The target was a DUF6292 domain-containing protein from Pseudonocardiaceae.

Target sequence: MDADTTDDLSRGLAAYVHAVAKALDVPVEGTTCEVSDTATAYLALATRLANYPDHDLMLVWSEQHGWEAAVETEPGVVTEVIAYFGDEPLPEPGQVLAFVRAIVEGRHWGGSRPTFSTVDNRRELAARSSRYITGRDSDT

Starting nanobody binder, numbered sequentially along the chain: QVQLVESGGGLVQAEGSLRLSCLVSGDTSNAISQGWYRQAPGKQREFVARIFLGVYPTYADSVRGRFTISKDNSKKTLYLQMGSLQPEDTAVYYCRLASSDVYWGQGTQVTVSS

Structure prediction before any mutation:
């Protein structure tokens, strides 16, 4: 059960994260996805907020909490969460752009930190993310 | 339709300075990023600098502290001020704008002599 679902989610999540990256003009090299006991992803936005001038802004995704905007206060070690997207684990790429734009412009984004169930959610996440997979548009 | 036209390239001695301009025409209200890329002979095009969502400039490590990106909205012009130029900065410099589509300029040659 978990092996097939993990493989499906791994492909779908990567494709979804690349679609989000494209909507944000982030190169693929600025993305990371990991699907194991947990599913997480990361986007390096290569920009900084005025109140965090020494730290790059990033997006972090997890299956439990969805999208979070964060700054990395110690590279690879410590992050500080700036904002949570809210009650949608796989928002459209344009909605993620709107979230980032609000943060960069210093506007309040009203999402609280959600906790999504991880029981059987991977099949749903895999199914929902699979629409971003393009069979002929893979890297060559 | 967005069009980008670079100017200001040329030959300059090492440690010299140069300012590139990119005249932007068309609707840029939905721009996500505006920036500069460069391509040296035999190399892939590489990132130099950008302004993300009209606010914060970022730079490649190789140019940080030497180059400054800015824009003048009234003149619809994106600038790259290049200081402390080195021969390794020799390349064709391209203006780029990303929105729903990605637009490139024709490029302007920068040559830094030793």
């Amino acid at each position: 059960m978990d092996a097939d679902t993990t493989d499906d989610l791994s492909r779908g999540l990567a494709a979804y994260v690349h679609a989000v990256a494209k909507a944000l003009d982030v190169p693929v090299e600025g993305t990371t996805c990991e699907v194991s006991d947990t599913a997480t992803a990361y986007l390096a936005l290569a920009t900084r907020l005025a109140n965090y001038p020494d730290h790059d802004l990033m997006l972090v995704w997890s299956e439990q909490h969805g999208w979070e905007a964060a700054v990395e206060t110690e590279p690879g070690v410590v992050t500080e969460v700036i904002a949570y997207f809210g009650d949608e684990p796989l928002p459209e790429p344009g909605q993620v752009l709107a979230f980032v734009r609000a943060i960069v412009e210093g506007r309040h984004w009203g999402g609280s930190r959600p906790t999504f169930s991880t029981v059987d959610n991977r099949r749903e996440l895999a199914a929902r993310s699979s629409r971003y997979i393009t069979g002929r548009d893979s890297d060559t | 339709q967005v069009q980008l036209v670079e100017s200001g390239g040329g030959l300059v001695q090492a440690e010299g300075s140069l300012r590139l301009s990119c005249l932007v025409s068309g609707d840029t209200s939905n721009a996500i990023s505006q920036g500069w890329y460069r391509q040296a002979p035999g190399k892939q095009r590489e990132f130099v600098a950008r302004i993300f969502l009209g606010v914060y400039p970022t730079y490649a490590d190789s140019v940080r502290g030497r180059f400054t990106i800015s824009k003048d909205n009234s003149k619809k012009t994106l600038y790259l001020q290049m200081g402390s130029l080195q021969p390794e900065d020799t390349a064709v410099y391209y203006c780029r704008l990303a929105s729903s589509d990605v637009y490139w300029g024709q490029g302007t040659q920068v040559t830094v002599s030793s």

The structures and binding changes described here came from computation and were not observed in an experiment.

The first mutant changed the binder's S to P at position 33, V to I at 55 and Y to R at 56. These substitutions were predicted to strongly disfavor binding. In the starting design, our reference, S33 in CDR1 hydrogen-bonded to the target's D25, while V55 and Y56 in CDR2 lay against the target's V104, T47 and R48. The mutant could not be placed reliably. Proline's lack of a hydroxyl may have mattered, as may putting one arginine beside another.

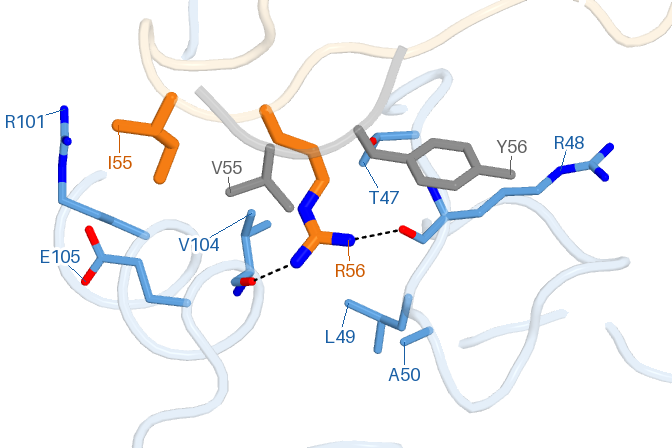
Y56R and V55I near the target's T47, R48 and V104, with old side chains gray, new ones orange and target residues blue. In every panel, a dashed line is a polar contact in that particular model; the discussion ignores those that don't recur across predictions.

Next came I to V at position 32, in CDR1. This change helped predicted binding, and the mutant became the reference. Both side chains rested on L24 and L97, two helical leucines of the target, so the contacts did not explain the gain. Perhaps valine, one carbon smaller, fitted that greasy patch more comfortably.

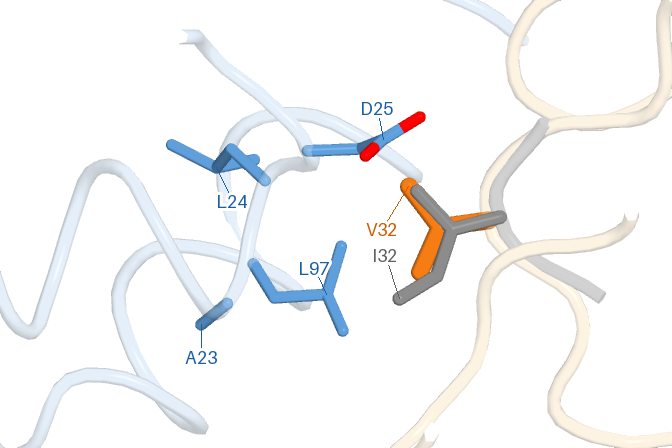
I32V beside the target's L24 and L97.

With S to Y at position 33, Y to P at 56 and T to W at 58, predicted binding went down sharply. No dependable binding mode emerged. The reference used S33 to bond with the target's D25 and Y56 to touch its R48, while T58 only grazed its A46 and T47. Two new bulky rings could have crowded the interface, and proline could have distorted CDR2.

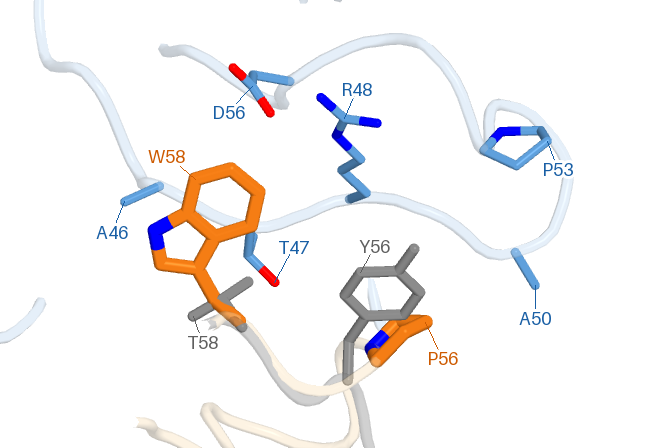
Y56P and T58W, overlaid on the earlier design's pose, near the target's A46, T47 and R48.

Three CDR1 substitutions, N to Q at position 30, A to R at 31 and V to T at 32, strongly disfavored binding in the model. The mutant's position was uncertain. The binder's N30 and A31 had brushed the target's R101, so an added positive charge might have been repelled. Threonine also brought a hydroxyl where valine had met the target's two leucines.

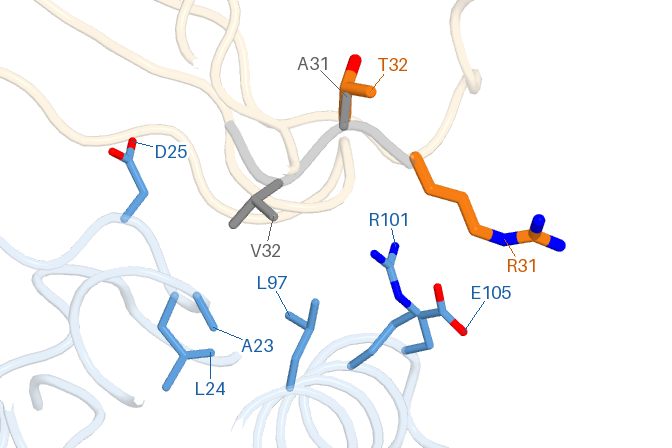
A31R and V32T, overlaid on the earlier design's pose, near the target's L24, L97 and R101.

The combination of N to M at position 30, F to H at 52 and L to I at 53 hurt predicted binding badly. M30 still only skimmed the target's R101, and I53 kept leucine's contacts with the target's V100, R101 and V104. H52 gained a hydrogen bond to the target's L24 backbone but gave up phenylalanine's packing against L24, T47 and V100. Elsewhere, the binder's A31 backbone gained a bond to the target's R101, and the binder's R50 lost one to the target's L45 backbone. The new bonds may have been poor compensation for the lost packing.

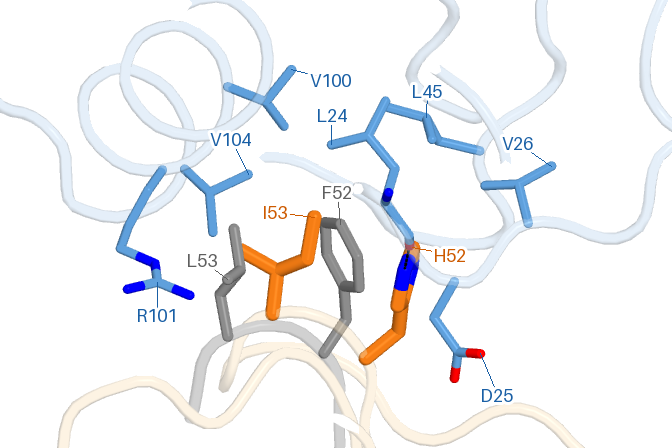
L53I and F52H among the target's L24, V100, R101 and V104.

With S to G at position 33, F to Y at 52 and L to E at 53, computed binding fell steeply. The model found no convincing arrangement. Glycine removed the hydroxyl available to the target's D25, while tyrosine added one to a ring that had sat against largely nonpolar groups. Glutamate put a charge where leucine had covered the target's V100 and V104. Any of these could have been costly.

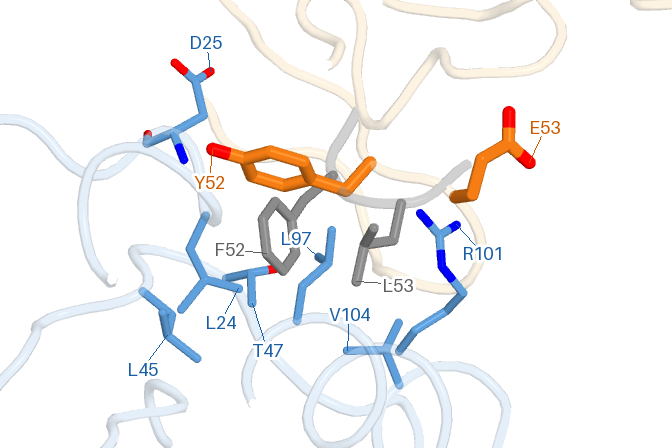
F52Y and L53E, overlaid on the earlier design's pose, near the target's L24, T47 and V104.

Within CDR2, F to W at position 52 and Y to I at 56 were predicted to favor binding. Both were carried into the new reference. W52 kept phenylalanine's contacts with the target's L24, T47 and V100, reached V26 and L45 as well, and hydrogen-bonded to the L24 backbone. Position 56 moved from the target's R48 to its T47 and V104. As in the histidine mutant, the binder's A31 gained its backbone bond and R50 lost its bond to the target's L45, so that exchange did not distinguish the outcomes. Tryptophan plausibly offered both an NH donor and a broad packing surface, though I56 may have shared the credit.

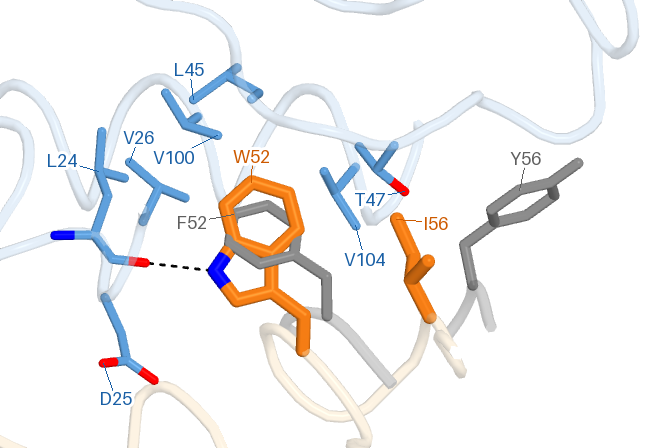
F52W and Y56I against the target's L24, V26, L45, T47 and V104.

Changing A to G at position 31 and R to D at 96 greatly hurt predicted binding. The mutant had no trustworthy placement. R96, in the binder's CDR3, had formed a salt bridge with the target's D25, and aspartate would turn that attraction into repulsion. Glycine could also have loosened the backbone that bonded to the target's R101.

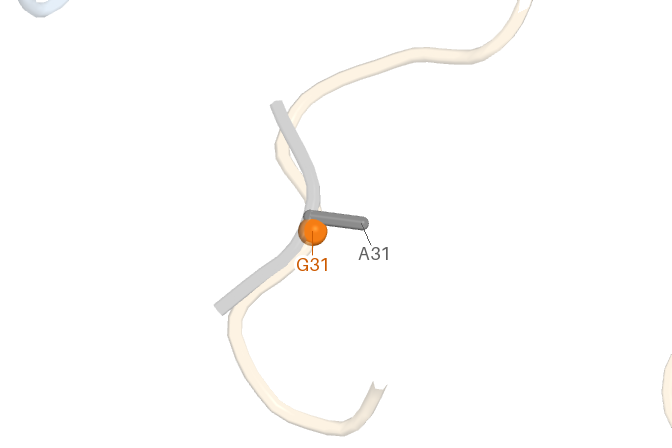
A31G, overlaid on the earlier design's pose, with no target residue close enough to be drawn.

With A to E at position 31, L to Q at 53 and R to K at 96, expected binding dropped a long way. Again the complex was poorly defined, leaving the fate of position 31's backbone bond unknown. Glutamine made a hydrophobic contact polar. Lysine kept the positive charge, but may not have matched arginine's reach and paired hydrogen bonds toward the target's D25.

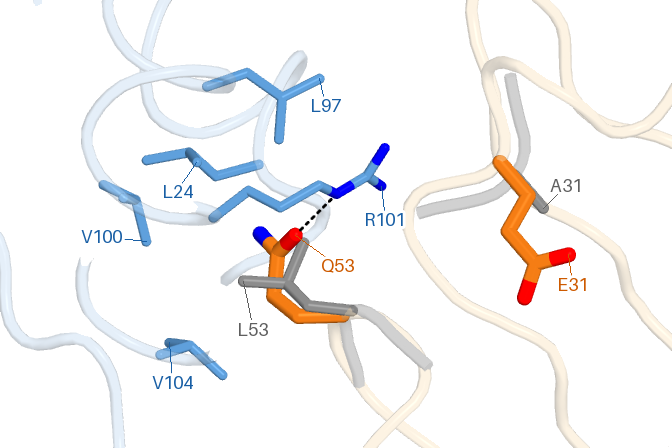
L53Q and A31E near the target's V100, R101 and V104.

On its own, S to R at position 33 strongly disfavored binding in the prediction. Serine had hydrogen-bonded to the target's D25, whereas the arginine mutant could not be docked with any certainty. An opposite charge was apparently not enough. With the binder's R50 and R96 already engaging that aspartate, there may have been little room for another long, positive side chain.

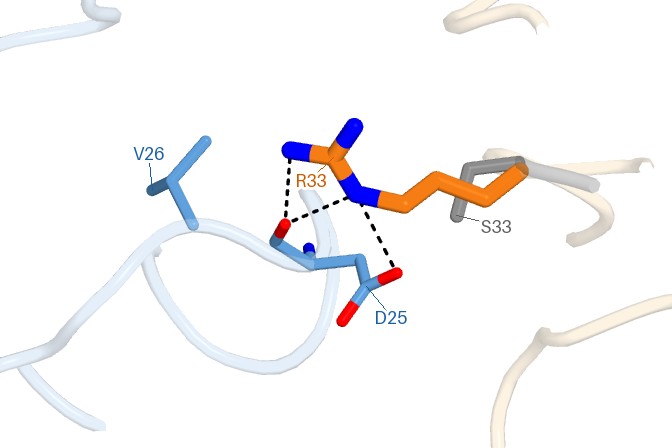
S33R beside the target's D25 and V26.

The pairing of V to K at position 32 and L to Y at 53 hurt modelled binding severely. No clear pose resulted. V32 had touched the target's L24, D25 and L97, and lysine may have forced a charge against the leucines. Tyrosine asked the target's V100, R101 and V104 to accept a larger, flatter partner.

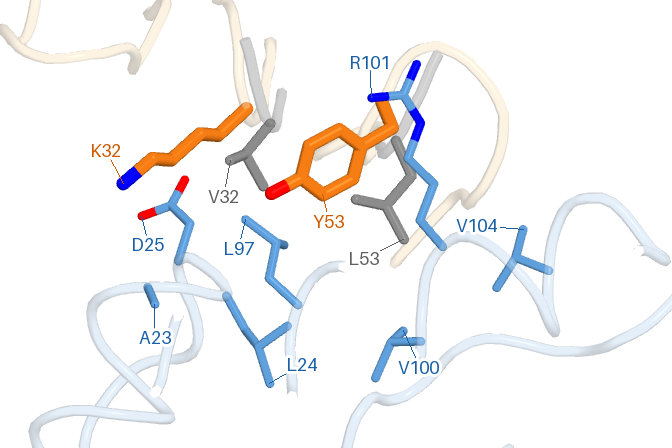
L53Y and V32K near the target's L24, L97, V100 and V104.

With A to E at position 31, T to Q at 58 and A to K at 98, predicted binding went up. This mutant became the reference. E31 preserved the backbone bond to the target's R101. Q58 lightly touched the target's L45, A46 and T47, where threonine had made no lasting contact. K98, in CDR3, lay against the target's D25, as alanine had. Both new charges were opposite to those of their target neighbors, which might have helped, but neither formed a salt bridge, and no substitution could be credited alone.

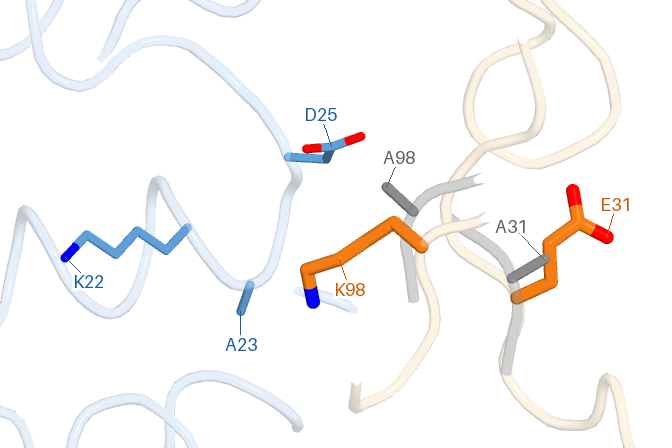
A98K and A31E, with the target's K22, A23 and D25.

Substituting S to F at position 33, L to I at 53 and K to Q at 98 was predicted to weigh heavily against binding. F33 touched the target's D25 without hydrogen-bonding, and Q98 made no steady contact. The binder's R96 lost its salt bridge to D25, and R50 lost its bond to that residue's backbone. I53 no longer packed against the target's R101, although the binder's V55 picked up the target's E105. The unravelling around the aspartate seemed the likeliest cause.

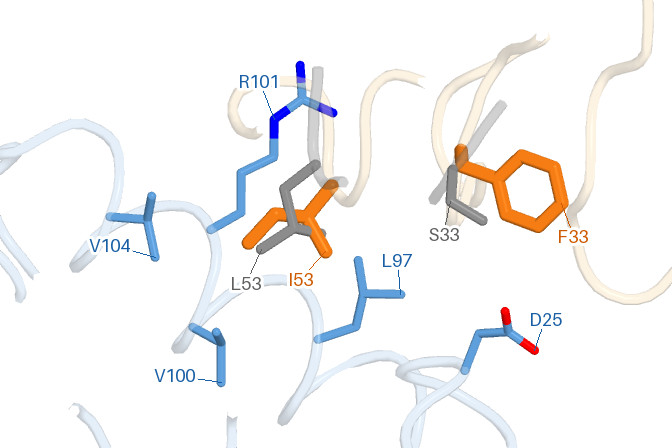
L53I and S33F near the target's D25, V100 and V104.

Changing V to M at position 32, L to V at 53 and I to H at 56 did great harm to predicted binding. M32 traded the target's L24 for A23 while keeping L97. V53 left the target's V100 and V104 for L97, retaining R101 and adding a backbone bond to it. H56 exchanged packing on the target's V104 for a hydrogen bond to T47. The binder's V55 gained the target's R101 and E105, while E31 lost its backbone bond. This suggested a shifted interface with poorer hydrophobic coverage.

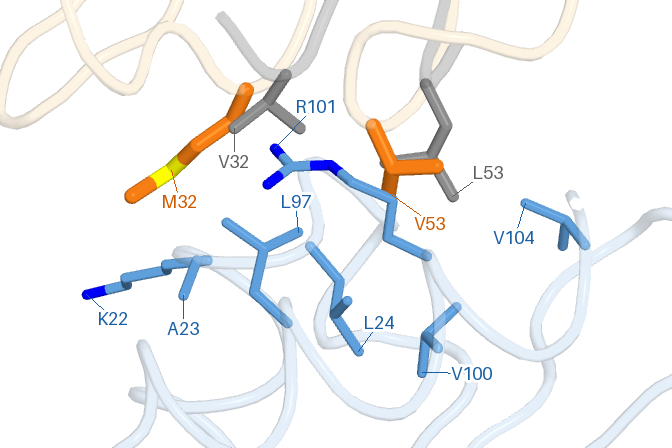
L53V and V32M near the target's A23, L24, L97 and R101.

With L to Y at position 53 alone, computed binding went down markedly. Tyrosine kept the target's V100, R101 and V104, added L24 and hydrogen-bonded to the L97 backbone. The contacts did not account for the loss, though the ring may have fitted under strain.

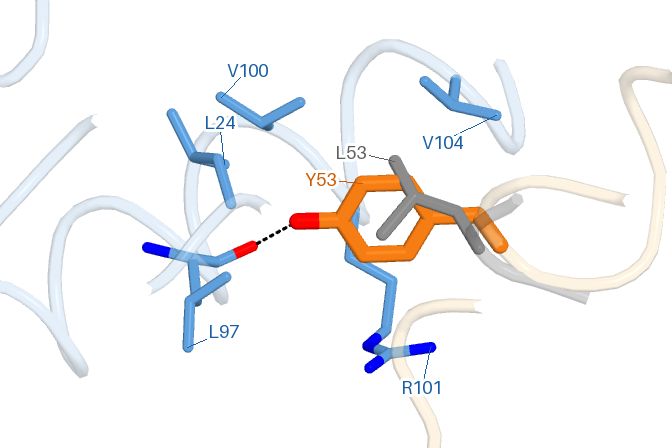
L53Y among the target's L24, L97, V100, R101 and V104.

The best design therefore carried E31, V32, W52, I56, Q58 and K98. It was predicted to bind far better than the start, with a confidently modelled interface.

Final sequence: QVQLVESGGGLVQAEGSLRLSCLVSGDTSNEVSQGWYRQAPGKQREFVARIWLGVIPQYADSVRGRFTISKDNSKKTLYLQMGSLQPEDTAVYYCRLKSSDVYWGQGTQVTVSS

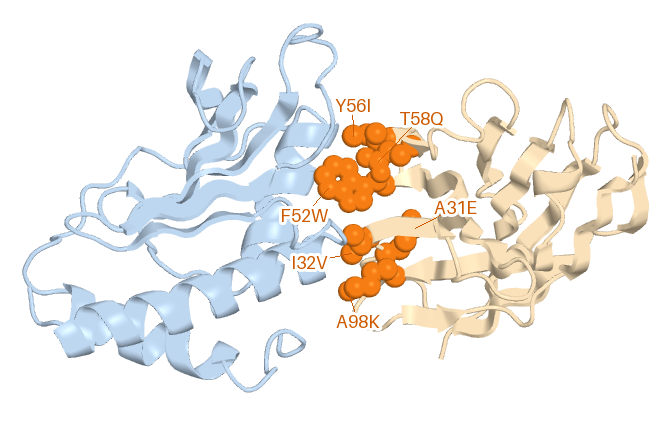
The whole final complex, with the target pale blue, the binder pale orange and side chains that differ from the start as orange spheres.

So what did this target want? The predictions favored surrounding its D25 with a small hydrogen-bonding serine at binder position 33 and arginines at 50 and 96, with lysine at 98 alongside. On its hydrophobic surface, they favored valine at 32 against L24 and L97, leucine at 53 against V100, R101 and V104, and aliphatic side chains at 55 and 56 against V104. Tryptophan at 52 joined packing on the target's V26, L45 and T47 to a bond with its L24 backbone, while the backbone at binder position 31 held the target's R101.

The clearest things to avoid were arginine at 33 and tyrosine at 53, each tested alone. On weaker evidence from combined substitutions, the predictions also disfavored other replacements of S33 or L53, replacing R96, and polar or charged side chains at 32. Extra hydrogen bonds did not by themselves improve predicted binding.